The target is a bacterial O-acetyl-ADP-ribose deacetylase. The binder, a nanobody, sits on a largely helical surface beside a strand, where exposed leucines lie among charged side chains.

Target sequence: MAAPTVELVAGDLLKQPVDVIVNSWNRNFIPWWLLLPQGVSGAIKRHAGTAPFRELSRAGIMPLGSAVLTSAGRLHFRGIIHVAGINLCWLASEYSIRQSTRNAVQLAVQQGFCSMGIPLIGAGSGGFPAERARLLILDELAQLKLKSPILVKVVTFAPEK

Starting nanobody: QVQLVETGGGLVQPGGSLKLSCAASGSISSIIMMGWYRQAPGKQRELVATMYSNGATYSEDSVKGRFTISRDNAKNTVYLQMNSLKPEDTAVYYCNAYVRGPGLPEYWGQGTQVTVSS

The predicted pose of the binder on its target:
């Protein structure tokens, strides 16, 4: 049993050379076609197209902190792991951030992925302070015991200059 | 309870170097992050660099390439190596730590003055 290998990256989640990326999503309470998602989810919808979101809709209402794997659509990743990182009031919490992180990494290992990119779950539209979200994500990653190794890139958005 | 003690501040000429130390004591097994902030006169305190318990680090862009955070696990001490110092780096430098627990309790050191004379 091993903890994941963790890198902190400032940059664009969609440009990371990893097997899978994480989308910080709602609980599917509002269907994807009624939302104008922003931030990471908006970038994923624009670049991957609608296929991942059509697949995601089949999951029904997601429990807070849960994770679902879909195809990557037009993106070149092996998939996208969607996590229910915000509650029905569009708020993130220590619980949702920790559970989303744990469940996303465990799903990635279960599916045989060797690397993944994870954004600051709960920051941005979820309203959680970015520094505290980063601490929670890194602390949860440090406590994981996994049956196979995985590289986790924790990506903080930074505009490329 | 965690206690943090900074050392290594002082006066230095532009282009010079200093190495700050922050030694942690008390209930140190629960520390999940140690880091450095700085506060210049009339400015808000800003993050400089962090060291997480898994060894990951982060540095602000303004100091990246010039400042390096490192750790001696045997001494529960983090260091900030500051090279190519500029007058803009003049500030009180504070060590902080976050501890595992509800609300992520935070502890601060007393601060150490770094002055880069022009």
């Amino acid at each position: 049993m091993a903890a994941p290998t963790v890198e902190l990256v400032a940059g664009d989640l969609l440009k990371q050379p990893v097997d899978v990326i994480v989308n910080s999503w709602n609980r599917n309470f509002i269907p994807w076609w009624l939302l104008l998602p922003q931030g990471v989810s908006g970038a994923i919808k624009r670049h991957a197209g609608t296929a991942p979101f059509r697949e995601l809709s089949r999951a029904g209402i997601m429990p807070l902190g849960s994770a679902v794997l879909t195809s990557a659509g037009r993106l070149h990743f092996r998939g996208i792991i969607h996590v229910a990182g915000i509650n029905l009031c569009w708020l993130a919490s220590e619980y949702s951030i920790r559970q989303s992180t744990r469940n996303a990494v465990q799903l990635a290992v279960q599916q045989g992925f060797c690397s993944m990119g994870i954004p600051l779950i709960g920051a941005g539209s979820g309203g959680f302070p970015a520094e505290r979200a980063r601490l929670l994500i890194l602390d949860e990653l440090a406590q994981l015991k996994l049956k196979s190794p995985i590289l986790v890139k924790v990506v903080t958005f930074a505009p490329e200059k | 309870q965690v206690q943090l003690v900074e050392t290594g501040g002082g006066l230095v000429q532009p282009g010079g170097s200093l190495k700050l130390s922050c030694a942690a004591s008390g209930s140190i097994s629960s520390i999940i992050m140690m880091g450095w902030y700085r506060q210049a006169p009339g400015k808000q305190r800003e993050l400089v660099a962090t060291m997480y318990s898994n060894g990951a680090t982060y540095s602000e862009d303004s100091v990246k390439g010039r400042f390096t955070i490192s750790r001696d696990n045997a001494k529960n001490t983090v260091y900030l190596q500051m090279n190519s110092l500029k007058p803009e780096d003049t500030a009180v430098y504070y060590c902080n730590a976050y501890v595992r627990g509800p609300g992520l309790p935070e502890y601060w050191g007393q601060g150490t003055q770094v002055t880069v004379s022009s």

All structures and binding effects here are predicted by computation, and none is measured. Numbering runs sequentially along each chain, without an antibody scheme.

At the start, binder residues M33, Y52, Y98 and L104 gather around target L135. Nearby, binder I32 rests against target D139, which also forms a salt bridge with binder R100. Framework Y37 hydrogen-bonds to target E131, and the backbone of binder G103 to target E94 and R132. Each trial modifies the working design, the best one so far.

## Trial 1: Y52F

Y52F, in CDR2, is expected to reduce affinity sharply. Tyrosine lies against target L8, R134, L135 and L138, whereas the variant cannot be placed reliably. Only a hydroxyl is removed, which suggests that it matters, though the starting contacts do not show why.

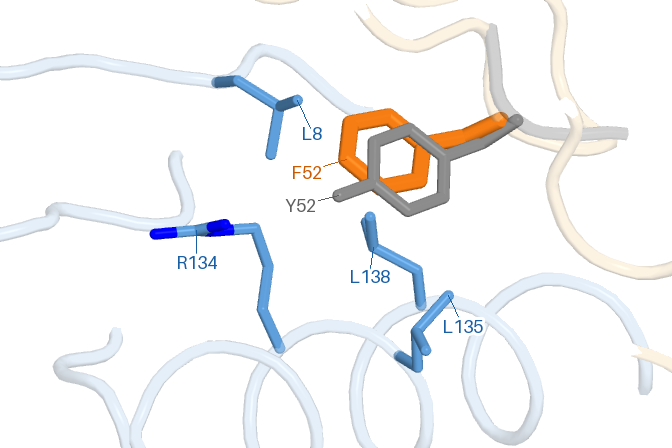
Y52F overlaid on the earlier pose, with the old side chain gray, the new one orange, and target L8, R134, L135 and L138 blue. Each close-up shows one of several predicted models, with close polar atoms joined by dashes; the text counts only contacts that most of the models share.

## Trial 2: S53L and T57V

The CDR2 swaps S53L and T57V are expected to leave binding about the same. Position 53 makes no steady contact either way, and 57 still only grazes target L8, so the added hydrophobic surface seems to go unused. Neither is kept.

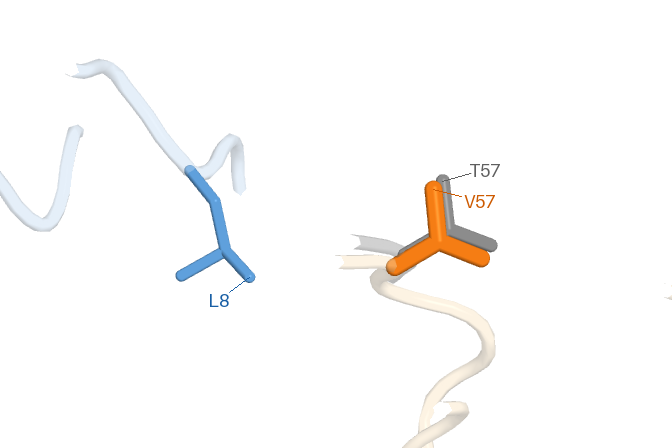
T57V beside target L8.

## Trial 3: Y52E and Y98W

Pairing Y52E with Y98W, in CDR3, is expected to hurt greatly. Both tyrosines touched target L135, and no dependable arrangement emerges without them. Burying glutamate among leucines is probably costly, but the bulkier tryptophan may contribute.

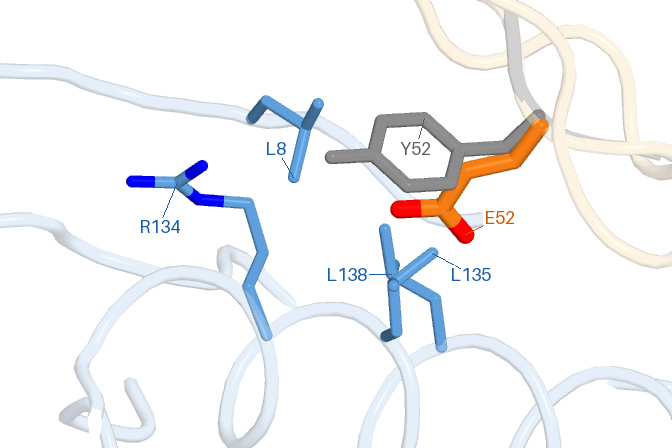
Y52E overlaid on the earlier pose, with target L8, R134, L135 and L138.

## Trial 4: T57Y

Little change in affinity is expected from T57Y. Even a large ring only brushes target L8, suggesting that this position is peripheral. Binder R100 gains packing against target D139 without evident benefit, and the working design stands.

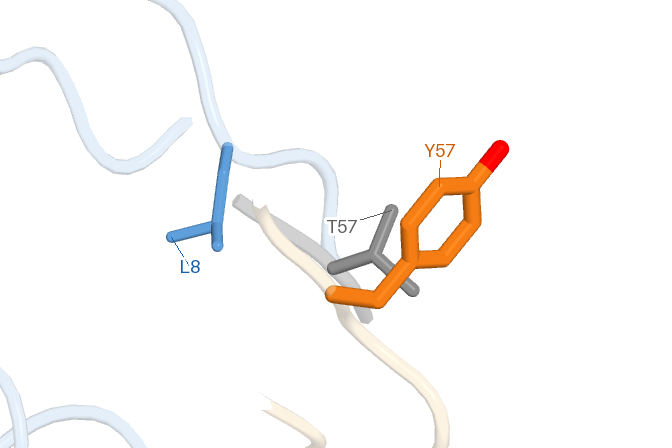
T57Y beside target L8.

## Trial 5: Y52E and R100L

Y52E together with the CDR3 swap R100L is expected to reduce affinity severely. The binder gives up both an aromatic ring at the interface and the charge that paired with target D139, and its placement becomes uncertain. Either loss could be responsible.

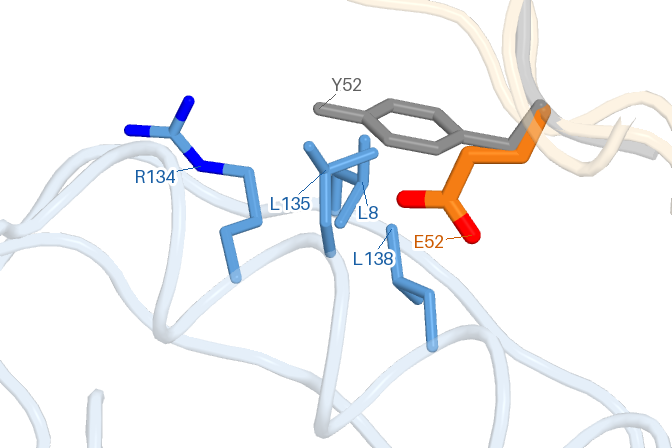
Y52E laid onto the earlier pose near target L8, R134, L135 and L138.

## Trial 6: Y98M and L104D

In CDR3, Y98M and L104D are expected to hurt badly. The tyrosine met target L135 and the leucine nestled against R132, L135 and L136; the variant has no trustworthy pose. Aspartate plausibly suits this nonpolar contact poorly, although the swaps are not separated.

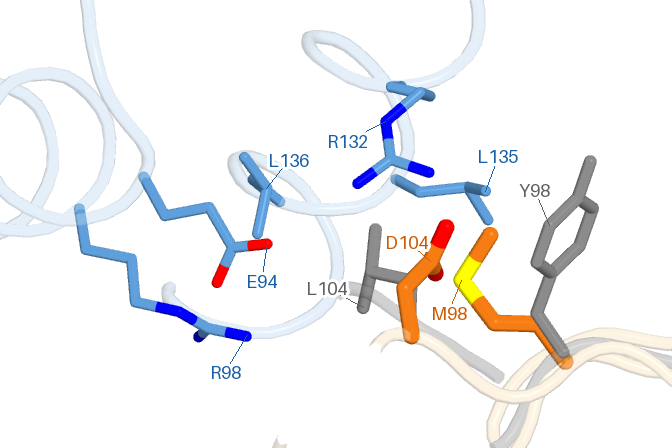
L104D and Y98M overlaid on the earlier pose, with target E94, R98, R132, L135 and L136.

## Trial 7: Y52W

Enlarging the ring with Y52W is expected to reduce affinity greatly. No reliable contacts replace those of tyrosine. The space between target L8 and the helix may be too tight for tryptophan, so aromatic character alone seems insufficient.

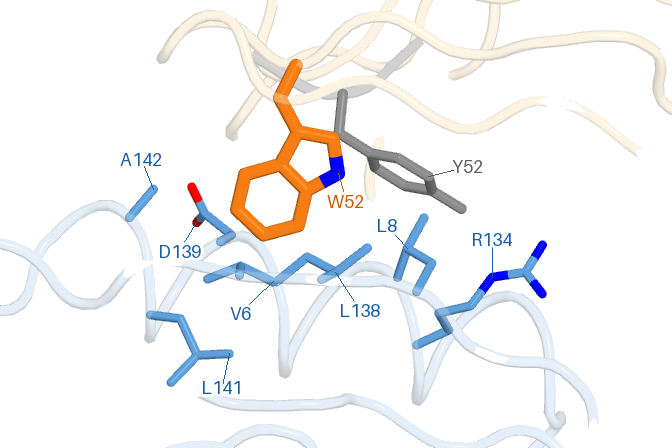
Y52W among target residues including L8, R134 and L138.

## Trial 8: M33V

M33V, in CDR1, is expected to hurt severely. Methionine reaches target L135, while the valine variant finds no convincing position. A short, branched side chain probably cannot reproduce that flexible reach.

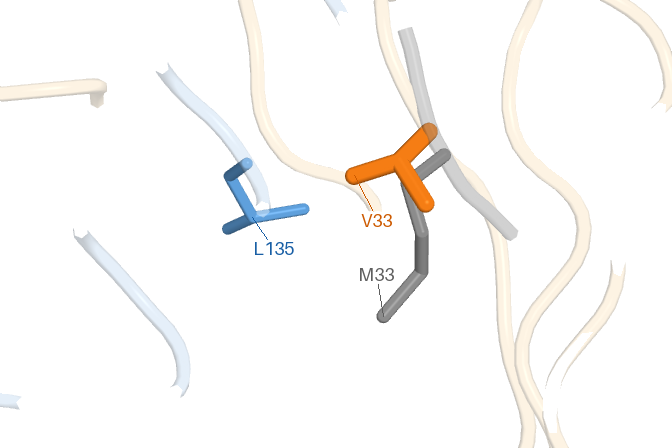
M33V beside target L135.

## Trial 9: Y52N and Y98K

Together, Y52N and Y98K are expected to reduce affinity steeply. Two rings that covered target L135 become a small amide and a charged chain, and the pose is left in doubt. Lost nonpolar packing is a likely cause. The starting sequence remains the working design.

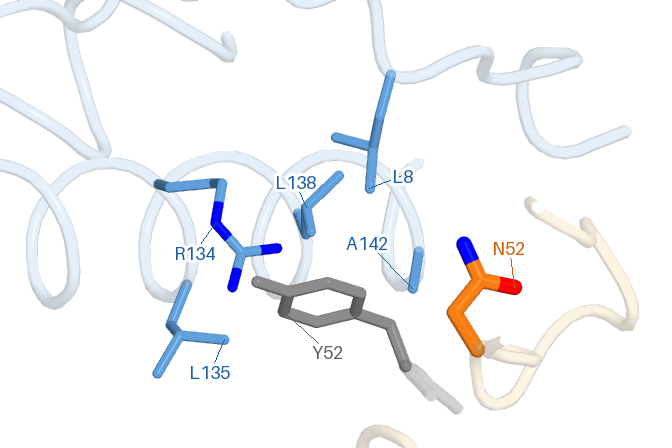
Y52N with target L8, R134, L135, L138 and A142.

## Trial 10: N54I and Y98N

N54I in CDR2, combined with Y98N, is expected to enhance affinity. Asparagine 54 only skimmed target V6 and L138, but isoleucine settles against V6, L141 and A142, a nonpolar patch suited to its hydrocarbon side chain. Position 98 still touches target L135. The contacts point toward N54I, though this pair alone cannot assign credit. Both swaps enter the working design.

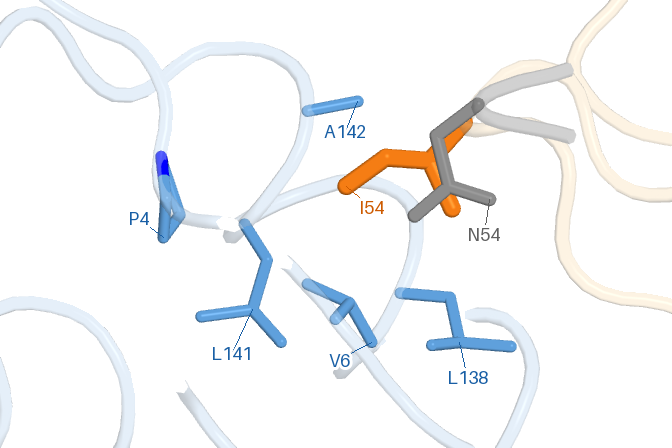
N54I with target P4, V6, L138, L141 and A142.

## Trial 11: N98Y

Restoring tyrosine with N98Y is expected to help, and the swap is kept. Both residues contact target L135, but the ring probably covers it better. Binder L104 also gains a backbone hydrogen bond to target R132. The working design now differs from the start only by N54I, which isolates that swap's predicted benefit.

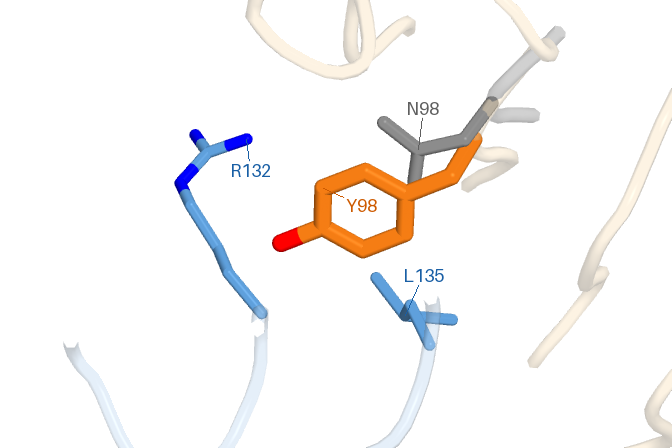
N98Y beside target R132 and L135.

## Trial 12: I54N and P102R

The reversal I54N, with P102R in CDR3, is expected to hurt greatly. Position 54 trades its hydrophobic packing for glancing contact with target V6 and L138, and arginine loses proline's faint touch on target E94. Binder L104 also loses its backbone hydrogen bond to target R132. Binder R100 no longer sits near the like charge of target R98, but any relief appears too small to compensate.

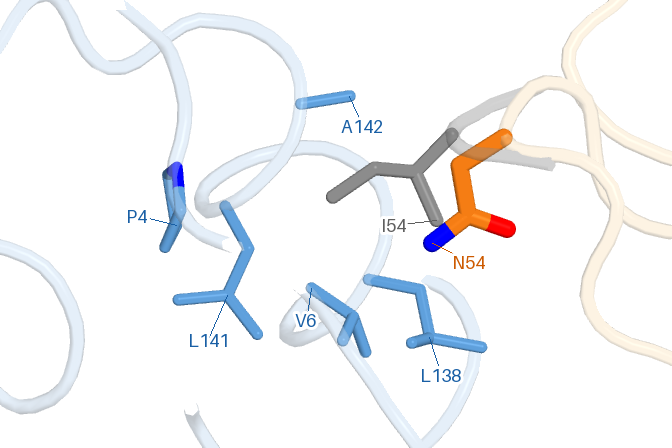
I54N with target P4, V6, L138, L141 and A142.

## Trial 13: Y52F and G103Y

Combining Y52F with G103Y in CDR3 is expected to reduce affinity. Here phenylalanine retains tyrosine's packing partners. Position 103 keeps its backbone hydrogen bond to target R132 but loses the one to E94, perhaps because the loop needs glycine's flexibility. The missing hydroxyl at 52 may also count, and neither swap is kept.

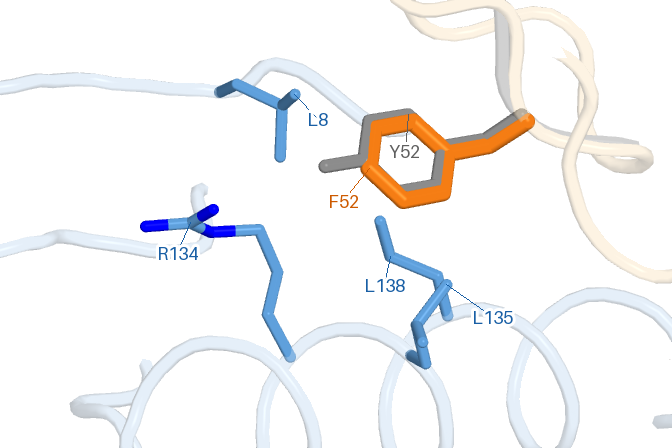
Y52F with target L8, R134, L135 and L138.

## Trial 14: S53V and A56V

Two CDR2 swaps, S53V and A56V, are expected to enhance affinity. Position 53 lightly touches target D139 and A142 before and after. At 56, alanine met only target L8, while valine also reaches V6. This wider coverage of the strand is the likelier explanation, though neither swap is tested alone. Both are carried forward.

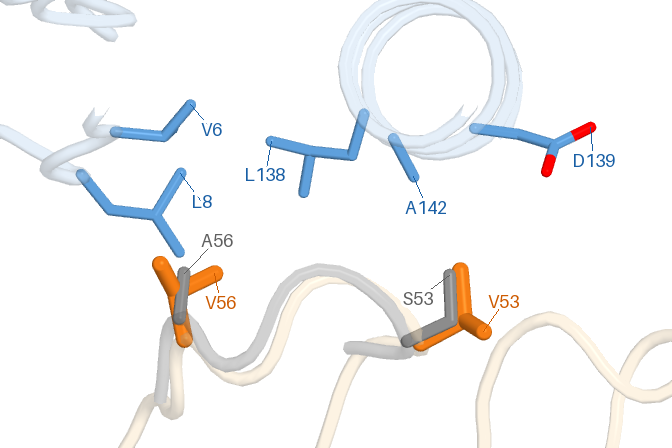
A56V and S53V with target V6, L8, L138, D139 and A142.

## Trial 15: Y52V

Y52V is expected to hurt severely. In the working design, tyrosine hydrogen-bonds to target R134 as well as packing against it and L8, L135 and L138. With valine, the binder cannot be positioned confidently. It is presumably too short to span these residues, so tyrosine stays.

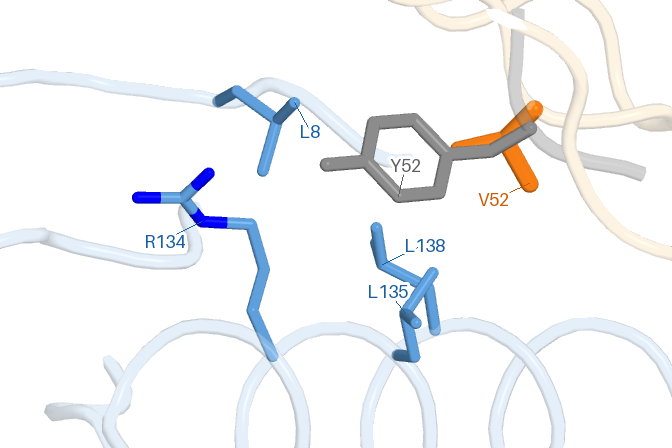
Y52V with target L8, R134, L135 and L138.

## Trial 16: M33W and I54M

M33W with I54M is expected to reduce affinity sharply. Tryptophan still meets target L135, while methionine keeps V6 and A142 but loses L141. Binder Y37 loses its hydrogen bond to target E131, and binder R100 is no longer close to target R98. The bulky ring may shift the interface, but either swap could contribute, and both are dropped.

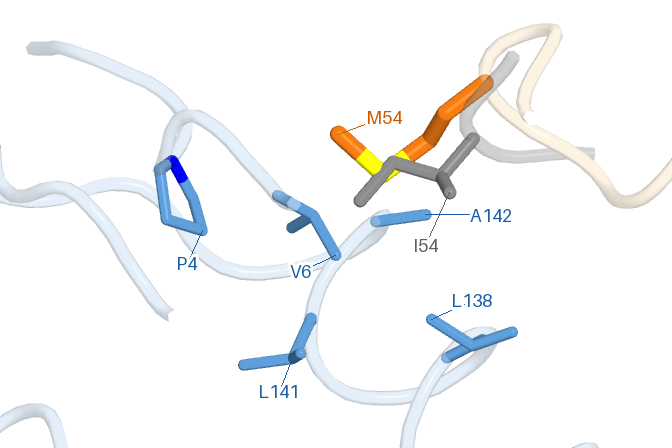
I54M with target P4, V6, L138, L141 and A142.

## What this target wants

The best design comes from trial 14. It carries S53V, N54I and A56V, which together are expected to enhance affinity greatly over the start, and its interface is modelled with confidence.

Final nanobody: QVQLVETGGGLVQPGGSLKLSCAASGSISSIIMMGWYRQAPGKQRELVATMYVIGVTYSEDSVKGRFTISRDNAKNTVYLQMNSLKPEDTAVYYCNAYVRGPGLPEYWGQGTQVTVSS

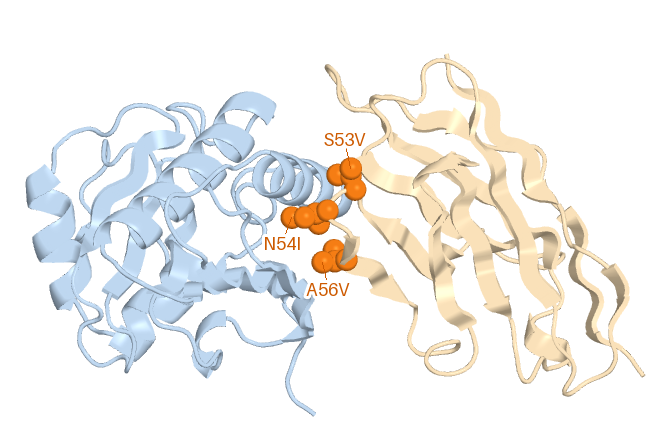
The final complex, with the target pale blue, the binder pale orange, and side chains that differ from the start as orange spheres.

The predictions favor a binder that surrounds target L135 with flexible M33, aromatic Y52 and Y98, and nonpolar L104. Tyrosine seems specifically preferred at 52, where phenylalanine, tryptophan and valine are each expected to hurt on their own. The favored design extends this core with branched hydrophobic residues: isoleucine at 54 against target V6, L141 and A142 and, less certainly, valine at 56 against V6 and L8.

Around the core, it retains hydrogen bonds from binder Y37 and Y98 to target E131, the salt bridge from binder R100 to target D139, and CDR3 backbone bonds to target E94 and R132, though their separate contributions are untested. The predictions show no gain from added bulk at binder position 57, and they disfavor shortening M33, replacing Y52, or placing charges against the target's leucines.